Shaping a nanobody against a PadR regulator domain

The surface at issue lies on a bacterial protein annotated as a transcription regulator PadR N-terminal domain-containing protein, possibly one domain of a longer chain. It spans helices, strands and loops, and mixes tyrosine rings and aliphatic side chains with positively charged lysines. The binder is a nanobody of 125 residues.

Target sequence: MPRKDSIDIGELTDSAFYILSSVIEEKHGYLIMKTIEKFTNNEVVIGPASLYTTLKKLLAAELVVLSSDTDESKKVYKITEKGTEMLKKAIERKKQMVKFAEKFLG

Starting nanobody: DVQLVESGGGLVQPGGSLRLSCAASGRDISDDIMGWFRQAPGKAREFVVAIFWDGGTIDAVSLEGRFTISRDNAKNTVYLQINSLRPEDTAVYYCASEDPYSGGGLRSEEDVDYWGQGTLVTVSS

Computed backbone of the complex, before any changes:
């Protein structure tokens, strides 16, 4: 069961990281959840309330947009250029976090 | 034919409580996003609260936690518990549902696939 991160290093939360990654190719909310579950072998499960709350924050921060799909009943989300840049930075920071920890685990 | 039928509205004193029910027929709502909207006289219809298939909820922050949604999938029914009623809560309350594949999260009228006819709650002033 995913938990809210209690540590924010000034970047994406873990949930936002997974959600943002999943919408590099545009997806509606249900498929976002299923994609995350599938590719993490159910180790990361983001409930729908958390998903839609996070998507609202990502939209407000302009890290995602809704695809222009005004006559459909489905809302489809896609990462923006700004979101892609943020995701790339988050990836690099996570690599450095792993290297730091591995230095001491031996 | 999908129908959402609200009940439980009525006249109530300030500070009182009411429990509204919404019975669904023609569709199993177990996997739907269910919620409540309300429309005060002369105002636009506004989001109140939603509940997801896993029991997670989202509510309008301005309502200060006085509105609690729950669901009973065995009865194909959702409920709205309204506590500490105020005159400004006077409105027609609408049950709403959204197909989980629609992906809007039931936050605005555009997300709604099925509406009930509404039930009136009047809080005396």
């Amino acid at each position: 069961m995913p938990r809210k991160d209690s540590i924010d290093i000034g970047e994406l939360t873990d949930s936002a990281f997974y959600i943002l990654s999943s919408v590099i190719e545009e997806k509606h909310g249900y498929l976002i959840m299923k994609t995350i579950e599938k590719f993490t072998n159910n180790e990361v499960v983001i409930g729908p309330a958390s998903l839609y709350t996070t998507l609202k924050k990502l939209l407000a921060a302009e890290l995602v947009v809704l695809s222009s799909d005004t006559d459909e009943s489905k809302k489809v989300y896609k990462i923006t250029e700004k979101g892609t840049e943020m995701l790339k930075k988050a990836i690099e920071r996570k690599k450095q976090m792993v290297k730091f920890a591995e230095k001491f685990l031996g | 034919d999908v129908q959402l039928v609200e009940s439980g509205g009525g006249l109530v004193q300030p500070g009182g409580s009411l429990r509204l029910s919404c019975a669904a027929s023609g569709r199993d709502i177990s996997d739907d996003i269910m919620g409540w909207f309300r429309q005060a006289p002369g105002k636009a219809r506004e989001f109140v609260v939603a509940i997801f298939w896993d029991g997670g909820t989202i509510d309008a922050v301005s309502l200060e936690g006085r509105f609690t949604i729950s669901r009973d999938n065995a009865k194909n029914t959702v409920y709205l518990q309204i506590n500490s009623l105020r005159p400004e809560d006077t409105a027609v309350y609408y049950c709403a549902s959204e197909d989980p594949y629609s992906g809007g999260g039931l936050r605005s009228e555009e997300d709604v696939d099925y509406w009930g006819q509404g039930t009136l709650v009047t809080v005396s002033s």

All structures and binding effects here are predictions, obtained by evaluating modelled interfaces rather than by measurement. Numbering runs sequentially along each chain, not by an antibody scheme. Edits always refer to the nanobody, whose binding loops are CDR1, CDR2 and CDR3. Each variant is made from, and compared with, the best design so far, called the baseline.

Gly56Val/Asp113Val is less likely to bind, by the model, than the starting design. The edits add a branched side chain to CDR2 and remove a negative charge from CDR3. Neither design can be placed reliably on the target, so contacts cannot explain the difference.

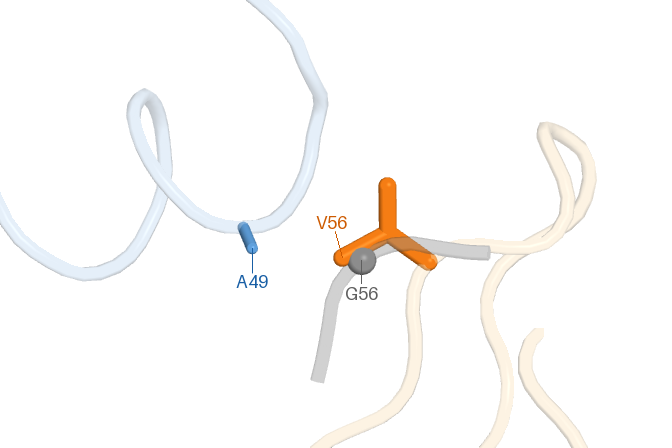
Gly56Val near target Ala49, with the old side chain in gray, the new one in orange and target residues in blue. Only one of the repeated predictions is pictured each time, with dashes for its possible hydrogen bonds; the discussion ignores those that don't recur across predictions.

Gly104Thr/Arg107Ile, both in CDR3, makes predicted binding stronger and becomes the baseline. A defined pose now emerges. Thr104 rests against target Lys75 and forms a backbone hydrogen bond to target Tyr77, whose side chain offers a plausible partner for the nonpolar Ile107 lying against it. Removing an arginine may also ease repulsion from the target's lysines, though neither edit can be credited alone.

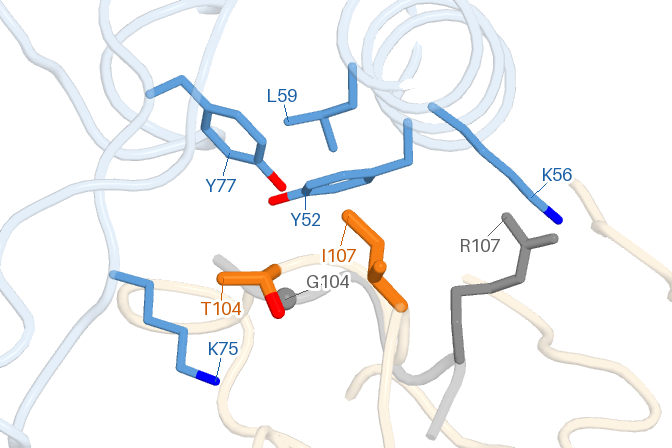
Gly104Thr and Arg107Ile with target Tyr52, Lys56, Leu59, Lys75 and Tyr77.

With Phe52Leu/Asp54Glu, predicted binding is much weaker. In the baseline's CDR2, Phe52 covers target Pro48, Ala49 and Tyr52, and Asp54 also meets that proline. The variant has no dependable placement. Leucine lacks the flat ring and glutamate is longer than aspartate, so either could disturb the fit.

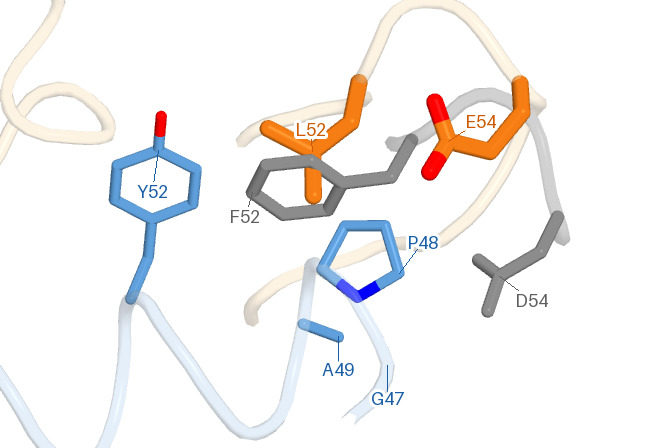
Phe52Leu and Asp54Glu with target Pro48, Ala49 and Tyr52.

Pro100Tyr/Gly105Trp/Glu110Trp is expected to hurt. These CDR3 positions only graze target Tyr30, Tyr52 and Lys75, respectively. Large rings might fill such gaps, but the pose becomes uncertain, perhaps because the loop cannot accommodate so much bulk.

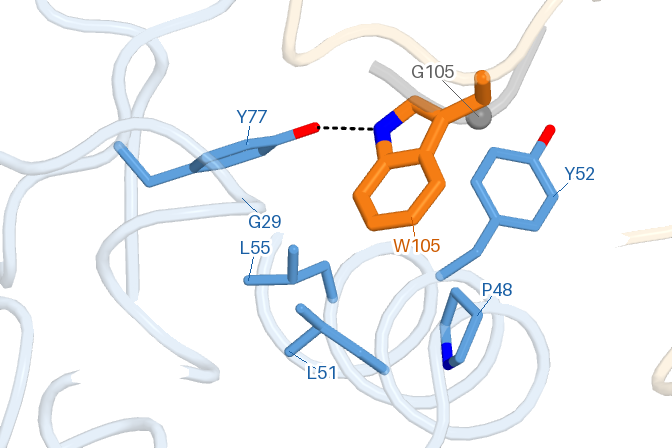
Gly105Trp with target Pro48, Leu51, Tyr52 and Tyr77.

Asp54Ser/Thr104Ser greatly reduces predicted binding. Both side chains shrink: one had touched target Pro48, the other target Lys75 and Tyr77. Serine retains threonine's hydroxyl but not its methyl group, and removes the charge at 54. No clear pose survives to show which loss matters.

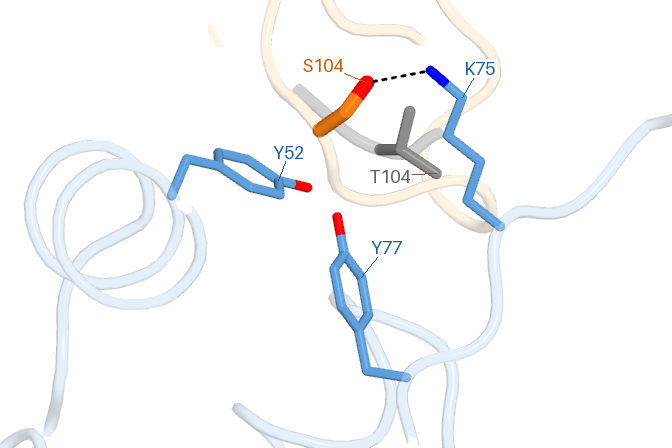
Thr104Ser with target Tyr52, Lys75 and Tyr77.

For Tyr101Ser/Thr104Asp, predicted binding is weaker. CDR3's Tyr101 had leaned on target Tyr30 and made a backbone hydrogen bond to target His28. Serine gives up that ring, while aspartate brings charge beside target Tyr77. The model cannot settle on a position, despite the nearby target Lys75 that might have welcomed an acid.

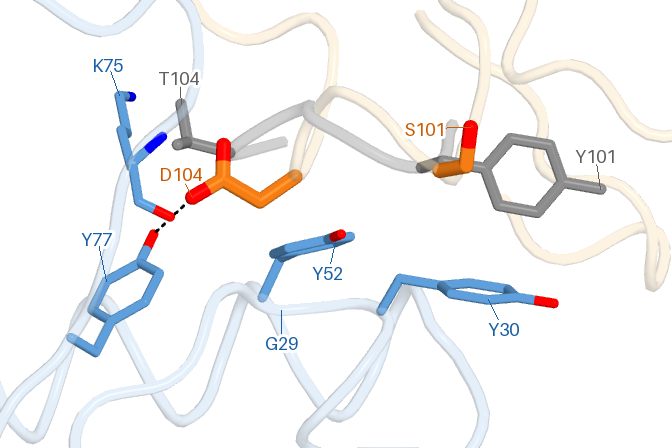
Thr104Asp and Tyr101Ser with target Tyr30, Lys75 and Tyr77.

Thr104Tyr/Gly105Tyr is also less likely to bind, by the model. Adjacent rings replace a compact residue against target Lys75 and Tyr77 and a glycine skimming target Tyr52. Crowding or lost loop flexibility could account for the unresolved pose.

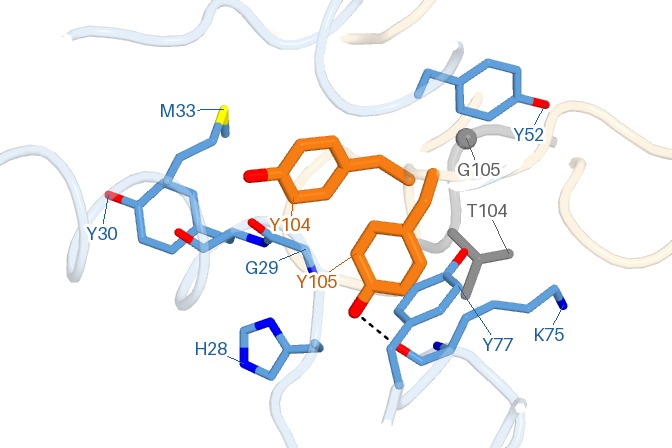
Thr104Tyr and Gly105Tyr with target Tyr30, Tyr52, Lys75 and Tyr77.

Ile58Pro/Thr104Ile is expected to hurt badly, and its placement is unreliable. Ile58 in CDR2 had nestled against target Ala49 and Tyr52. Proline shortens that nonpolar reach and constrains the backbone, while isoleucine at 104 keeps threonine's branching but trades its hydroxyl for bulk.

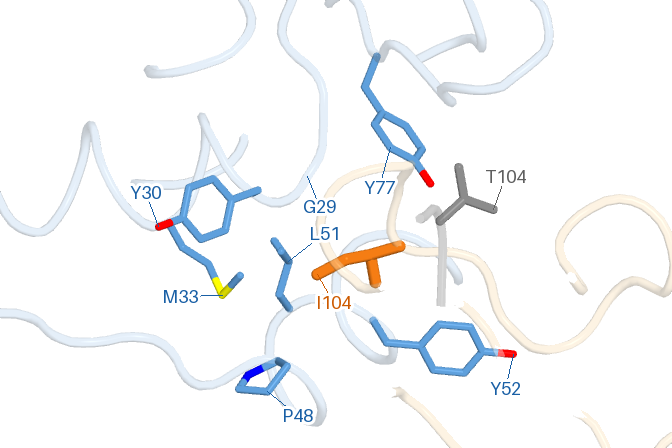
Thr104Ile with target Pro48, Tyr52 and Tyr77.

Asp28Ser/Thr104Gly/Ile107Ser leaves predicted binding about unchanged, and the baseline stands. Position 28 in CDR1 makes no consistent contact either way. Gly104 only brushes target Tyr52, Lys75 and Tyr77, and Ser107 leaves target Tyr77 for a faint touch on target Lys75. However, the nanobody's Gly103 switches its backbone hydrogen bond from target Tyr52 to Tyr77, which may compensate for the bond lost at 104.

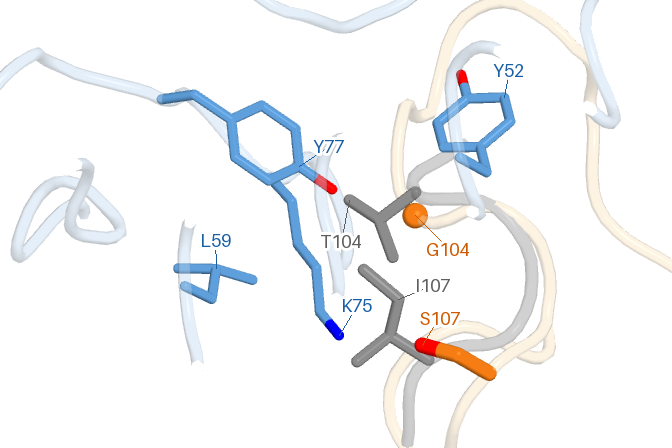
Thr104Gly and Ile107Ser with target Tyr52, Leu59, Lys75 and Tyr77.

Predicted binding falls sharply with Phe52Tyr/Trp53Glu/Tyr101Asp. Position 52 stays aromatic, but acids replace CDR2's Trp53, which lay on target Met33 and Pro48, and Tyr101, which met target Tyr30. Putting charges on this largely nonpolar patch is a plausible reason that no firm pose remains.

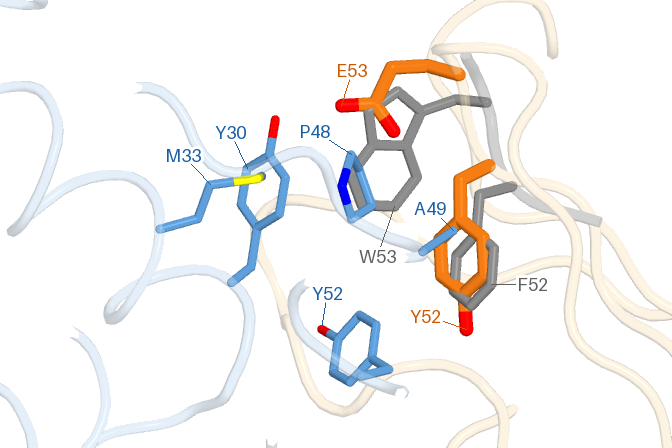
Phe52Tyr and Trp53Glu with target Tyr30, Met33, Pro48 and Tyr52.

Asp54Ile/Gly103Val/Ser108Thr is far less likely to bind, by the model, and cannot be positioned with confidence. Asp54 had contacted target Pro48 and Gly103 had hydrogen-bonded to target Tyr52, while Ser108 in CDR3 had no regular partner. Valine may forbid a backbone shape that glycine permits.

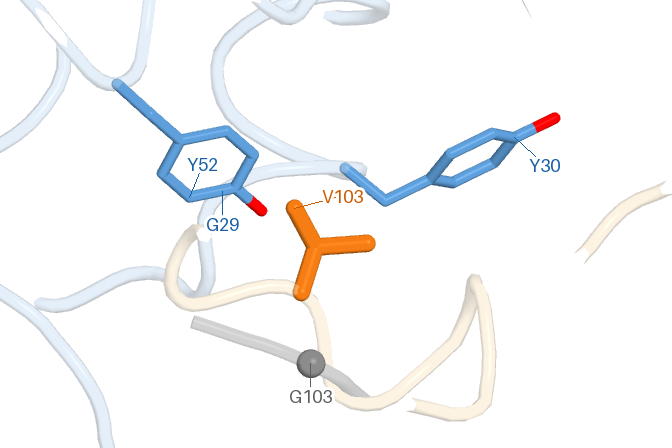
Gly103Val, with the variant laid onto the earlier design's pose, beside target Gly29, Tyr30 and Tyr52.

Thr104Tyr/Asp111Thr reduces predicted binding. CDR3's Asp111 had formed a salt bridge with target Lys75, which neutral threonine cannot reproduce, and a bulky ring again replaces Thr104 beside that lysine. The pose is left in doubt.

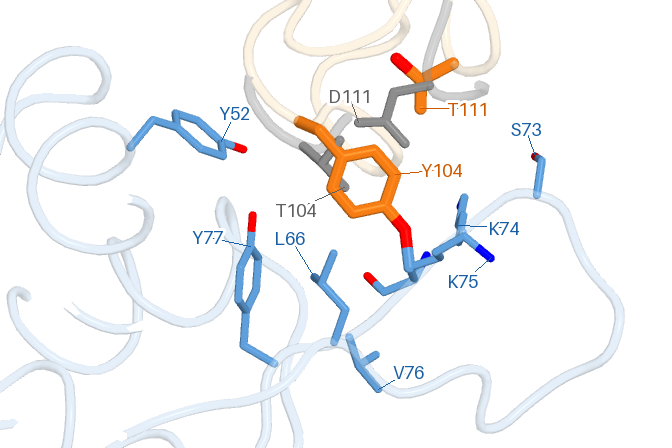
Thr104Tyr and Asp111Thr with target Lys74, Lys75 and Tyr77.

With Ile58Ser/Gly103Val, predicted binding is much weaker and the placement unclear. Both original residues engaged target Tyr52, Ile58 by nonpolar contact and Gly103 by a backbone hydrogen bond. Altering both may remove support for that ring from CDR2 and CDR3 at once.

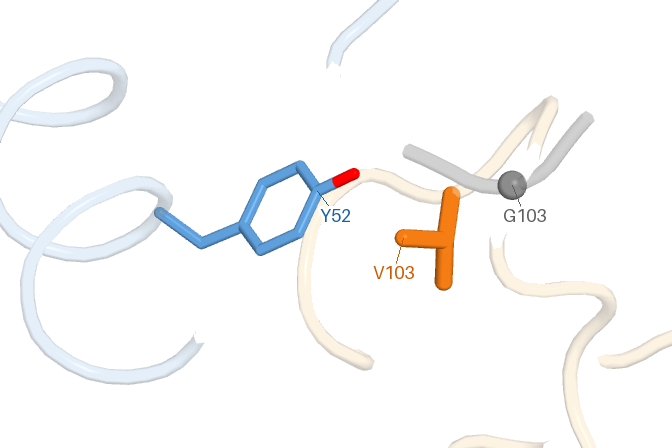
Gly103Val beside target Tyr52.

Pro100Arg/Ile107Ser improves predicted binding, and both edits are carried forward. Where proline only grazed target Tyr30, arginine lies against it, a pairing suited to its long chain and flat, charged tip. Ser107 gives up the contact with target Tyr77 and finds no lasting replacement. The visible gain is thus at 100, although no variant isolates it.

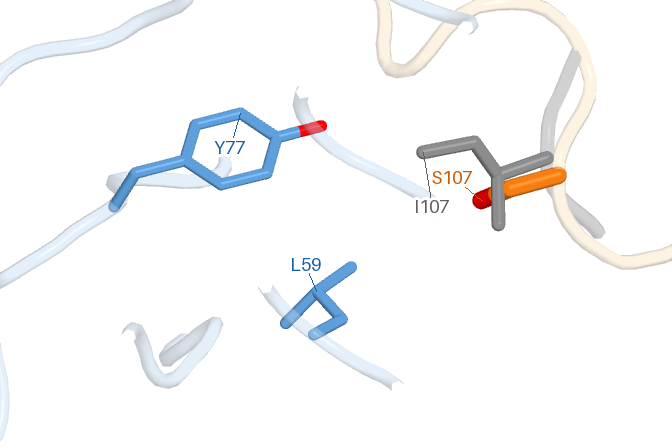
Ile107Ser with target Leu59 and Tyr77.

Ile29Val/Phe52Tyr is expected to hurt. Position 29 in CDR1 stays clear of the target, and the new tyrosine meets target Pro48, Ala49 and Tyr52 just as phenylalanine did. Elsewhere, target Tyr52 loses its contact with the nanobody's Ile58 and its hydrogen bond with Gly103. These losses may explain the decline, but cannot be traced to either edit.

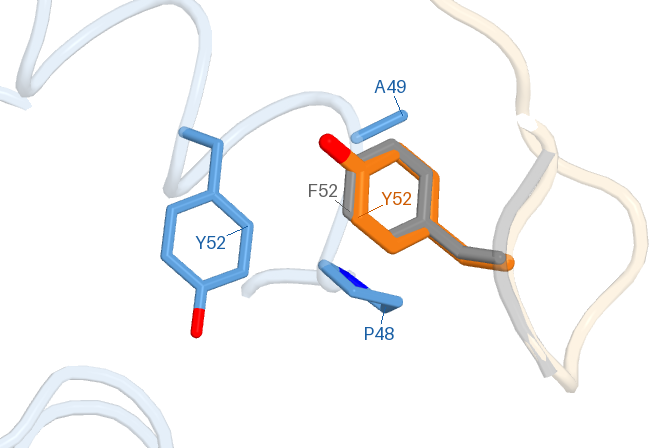
Phe52Tyr with target Pro48, Ala49 and Tyr52.

Phe52Tyr/Ser107Ile/Glu109Asp is more likely to bind, by the model, and becomes the baseline. The nanobody's Tyr52 keeps the same partners and Asp109 in CDR3 has none, but Ile107 now reaches target Lys56 and Leu59, whose hydrocarbon portions suit it. The nanobody's Ser102, Thr104 and Asp111 gain backbone hydrogen bonds to target His28, Tyr77 and Lys74, respectively. Ser102 loses contact with target Lys74, and Gly103 its bond to target Tyr52. Given the previous variant, a resettled CDR3 seems a likelier explanation than the added hydroxyl at 52.

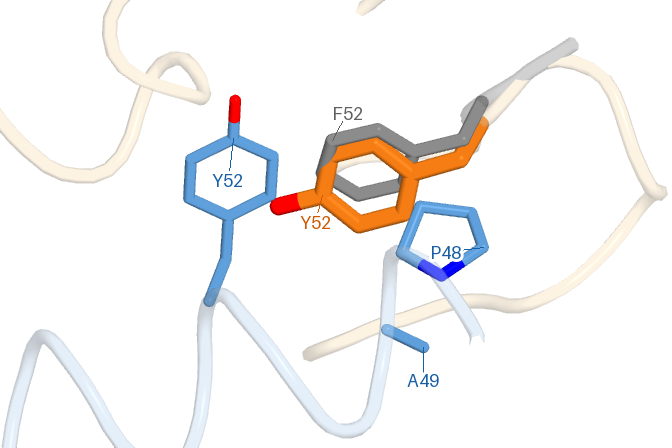
Phe52Tyr beside target Pro48, Ala49 and Tyr52.

Gly103Asn/Gly105Lys makes predicted binding far weaker, with no trustworthy pose. Both glycines had lightly touched target Tyr52, and Gly103 also target Gly29 and Lys74. Side chains here may crowd the loop, and the lysine adds positive charge near an already positive surface.

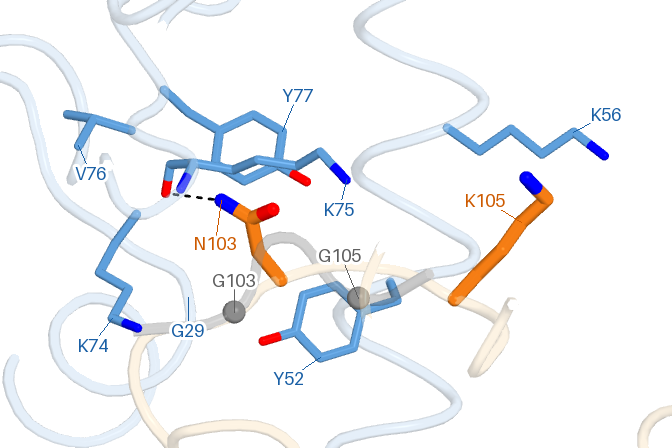
Gly103Asn and Gly105Lys with target Tyr52, Lys56, Lys74 and Lys75.

Under Tyr52Leu/Thr57Ser/Asp111Trp, predicted binding is reduced. Leu52 retains the ring's partners, and position 57 in CDR2 still just skims target Ala49. Trp111 trades aspartate's contacts with target Lys74 for target Leu66 and Ser67, while staying bonded to target Lys75. The nanobody's Ile33 and Trp53 gain contact with target Tyr52, and its Glu98 forms a salt bridge with target Lys75. Against this, Ile58 leaves target Tyr52, and Ser102 and Thr104 lose their backbone bonds to target His28 and Tyr77. The losses apparently outweigh the gains.

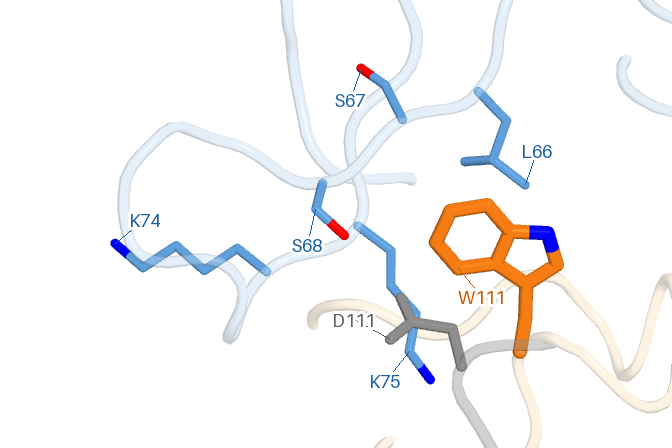
Asp111Trp with target Leu66, Ser67, Lys74 and Lys75.

The best design overall differs from the start by Phe52Tyr/Pro100Arg/Gly104Thr/Arg107Ile/Glu109Asp. Its predicted binding is far stronger, although the modelled interface is only moderately certain.

Final nanobody: DVQLVESGGGLVQPGGSLRLSCAASGRDISDDIMGWFRQAPGKAREFVVAIYWDGGTIDAVSLEGRFTISRDNAKNTVYLQINSLRPEDTAVYYCASEDRYSGTGLISDEDVDYWGQGTLVTVSS

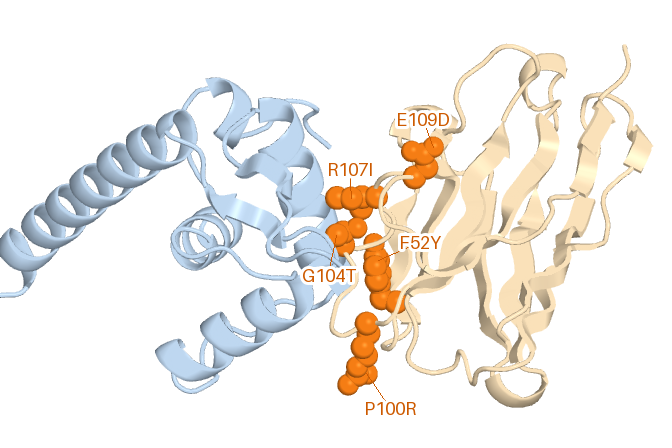
The whole final complex, with the target in pale blue, the nanobody in pale orange and side chains that differ from the start as orange spheres.

The predictions favor a binder that covers the target's helical patch with rings and nonpolar groups. In CDR2, that means an aromatic residue at 52 and isoleucine at 58 over target Ala49 and Tyr52, tryptophan at 53 against target Tyr30, Met33 and Pro48, and aspartate retained at 54 beside that proline. In CDR3, Arg100 and Tyr101 lie on target Tyr30, while Ser102 and a compact Thr104 make backbone bonds to target His28 and Tyr77. Isoleucine at 107 suits target Lys56 and Leu59, though serine is tolerated. Acidic residues at 98, 110, 111 and 113 complement target Lys74 and Lys75.

The predictions disfavor variants that give side chains to Gly103 or Gly105, enlarge position 104, strip the rings from 52, 53 or 101, shorten Ile58, replace Asp54, or remove the acids facing the lysines. Because every variant combines edits, these are recurring patterns rather than isolated effects.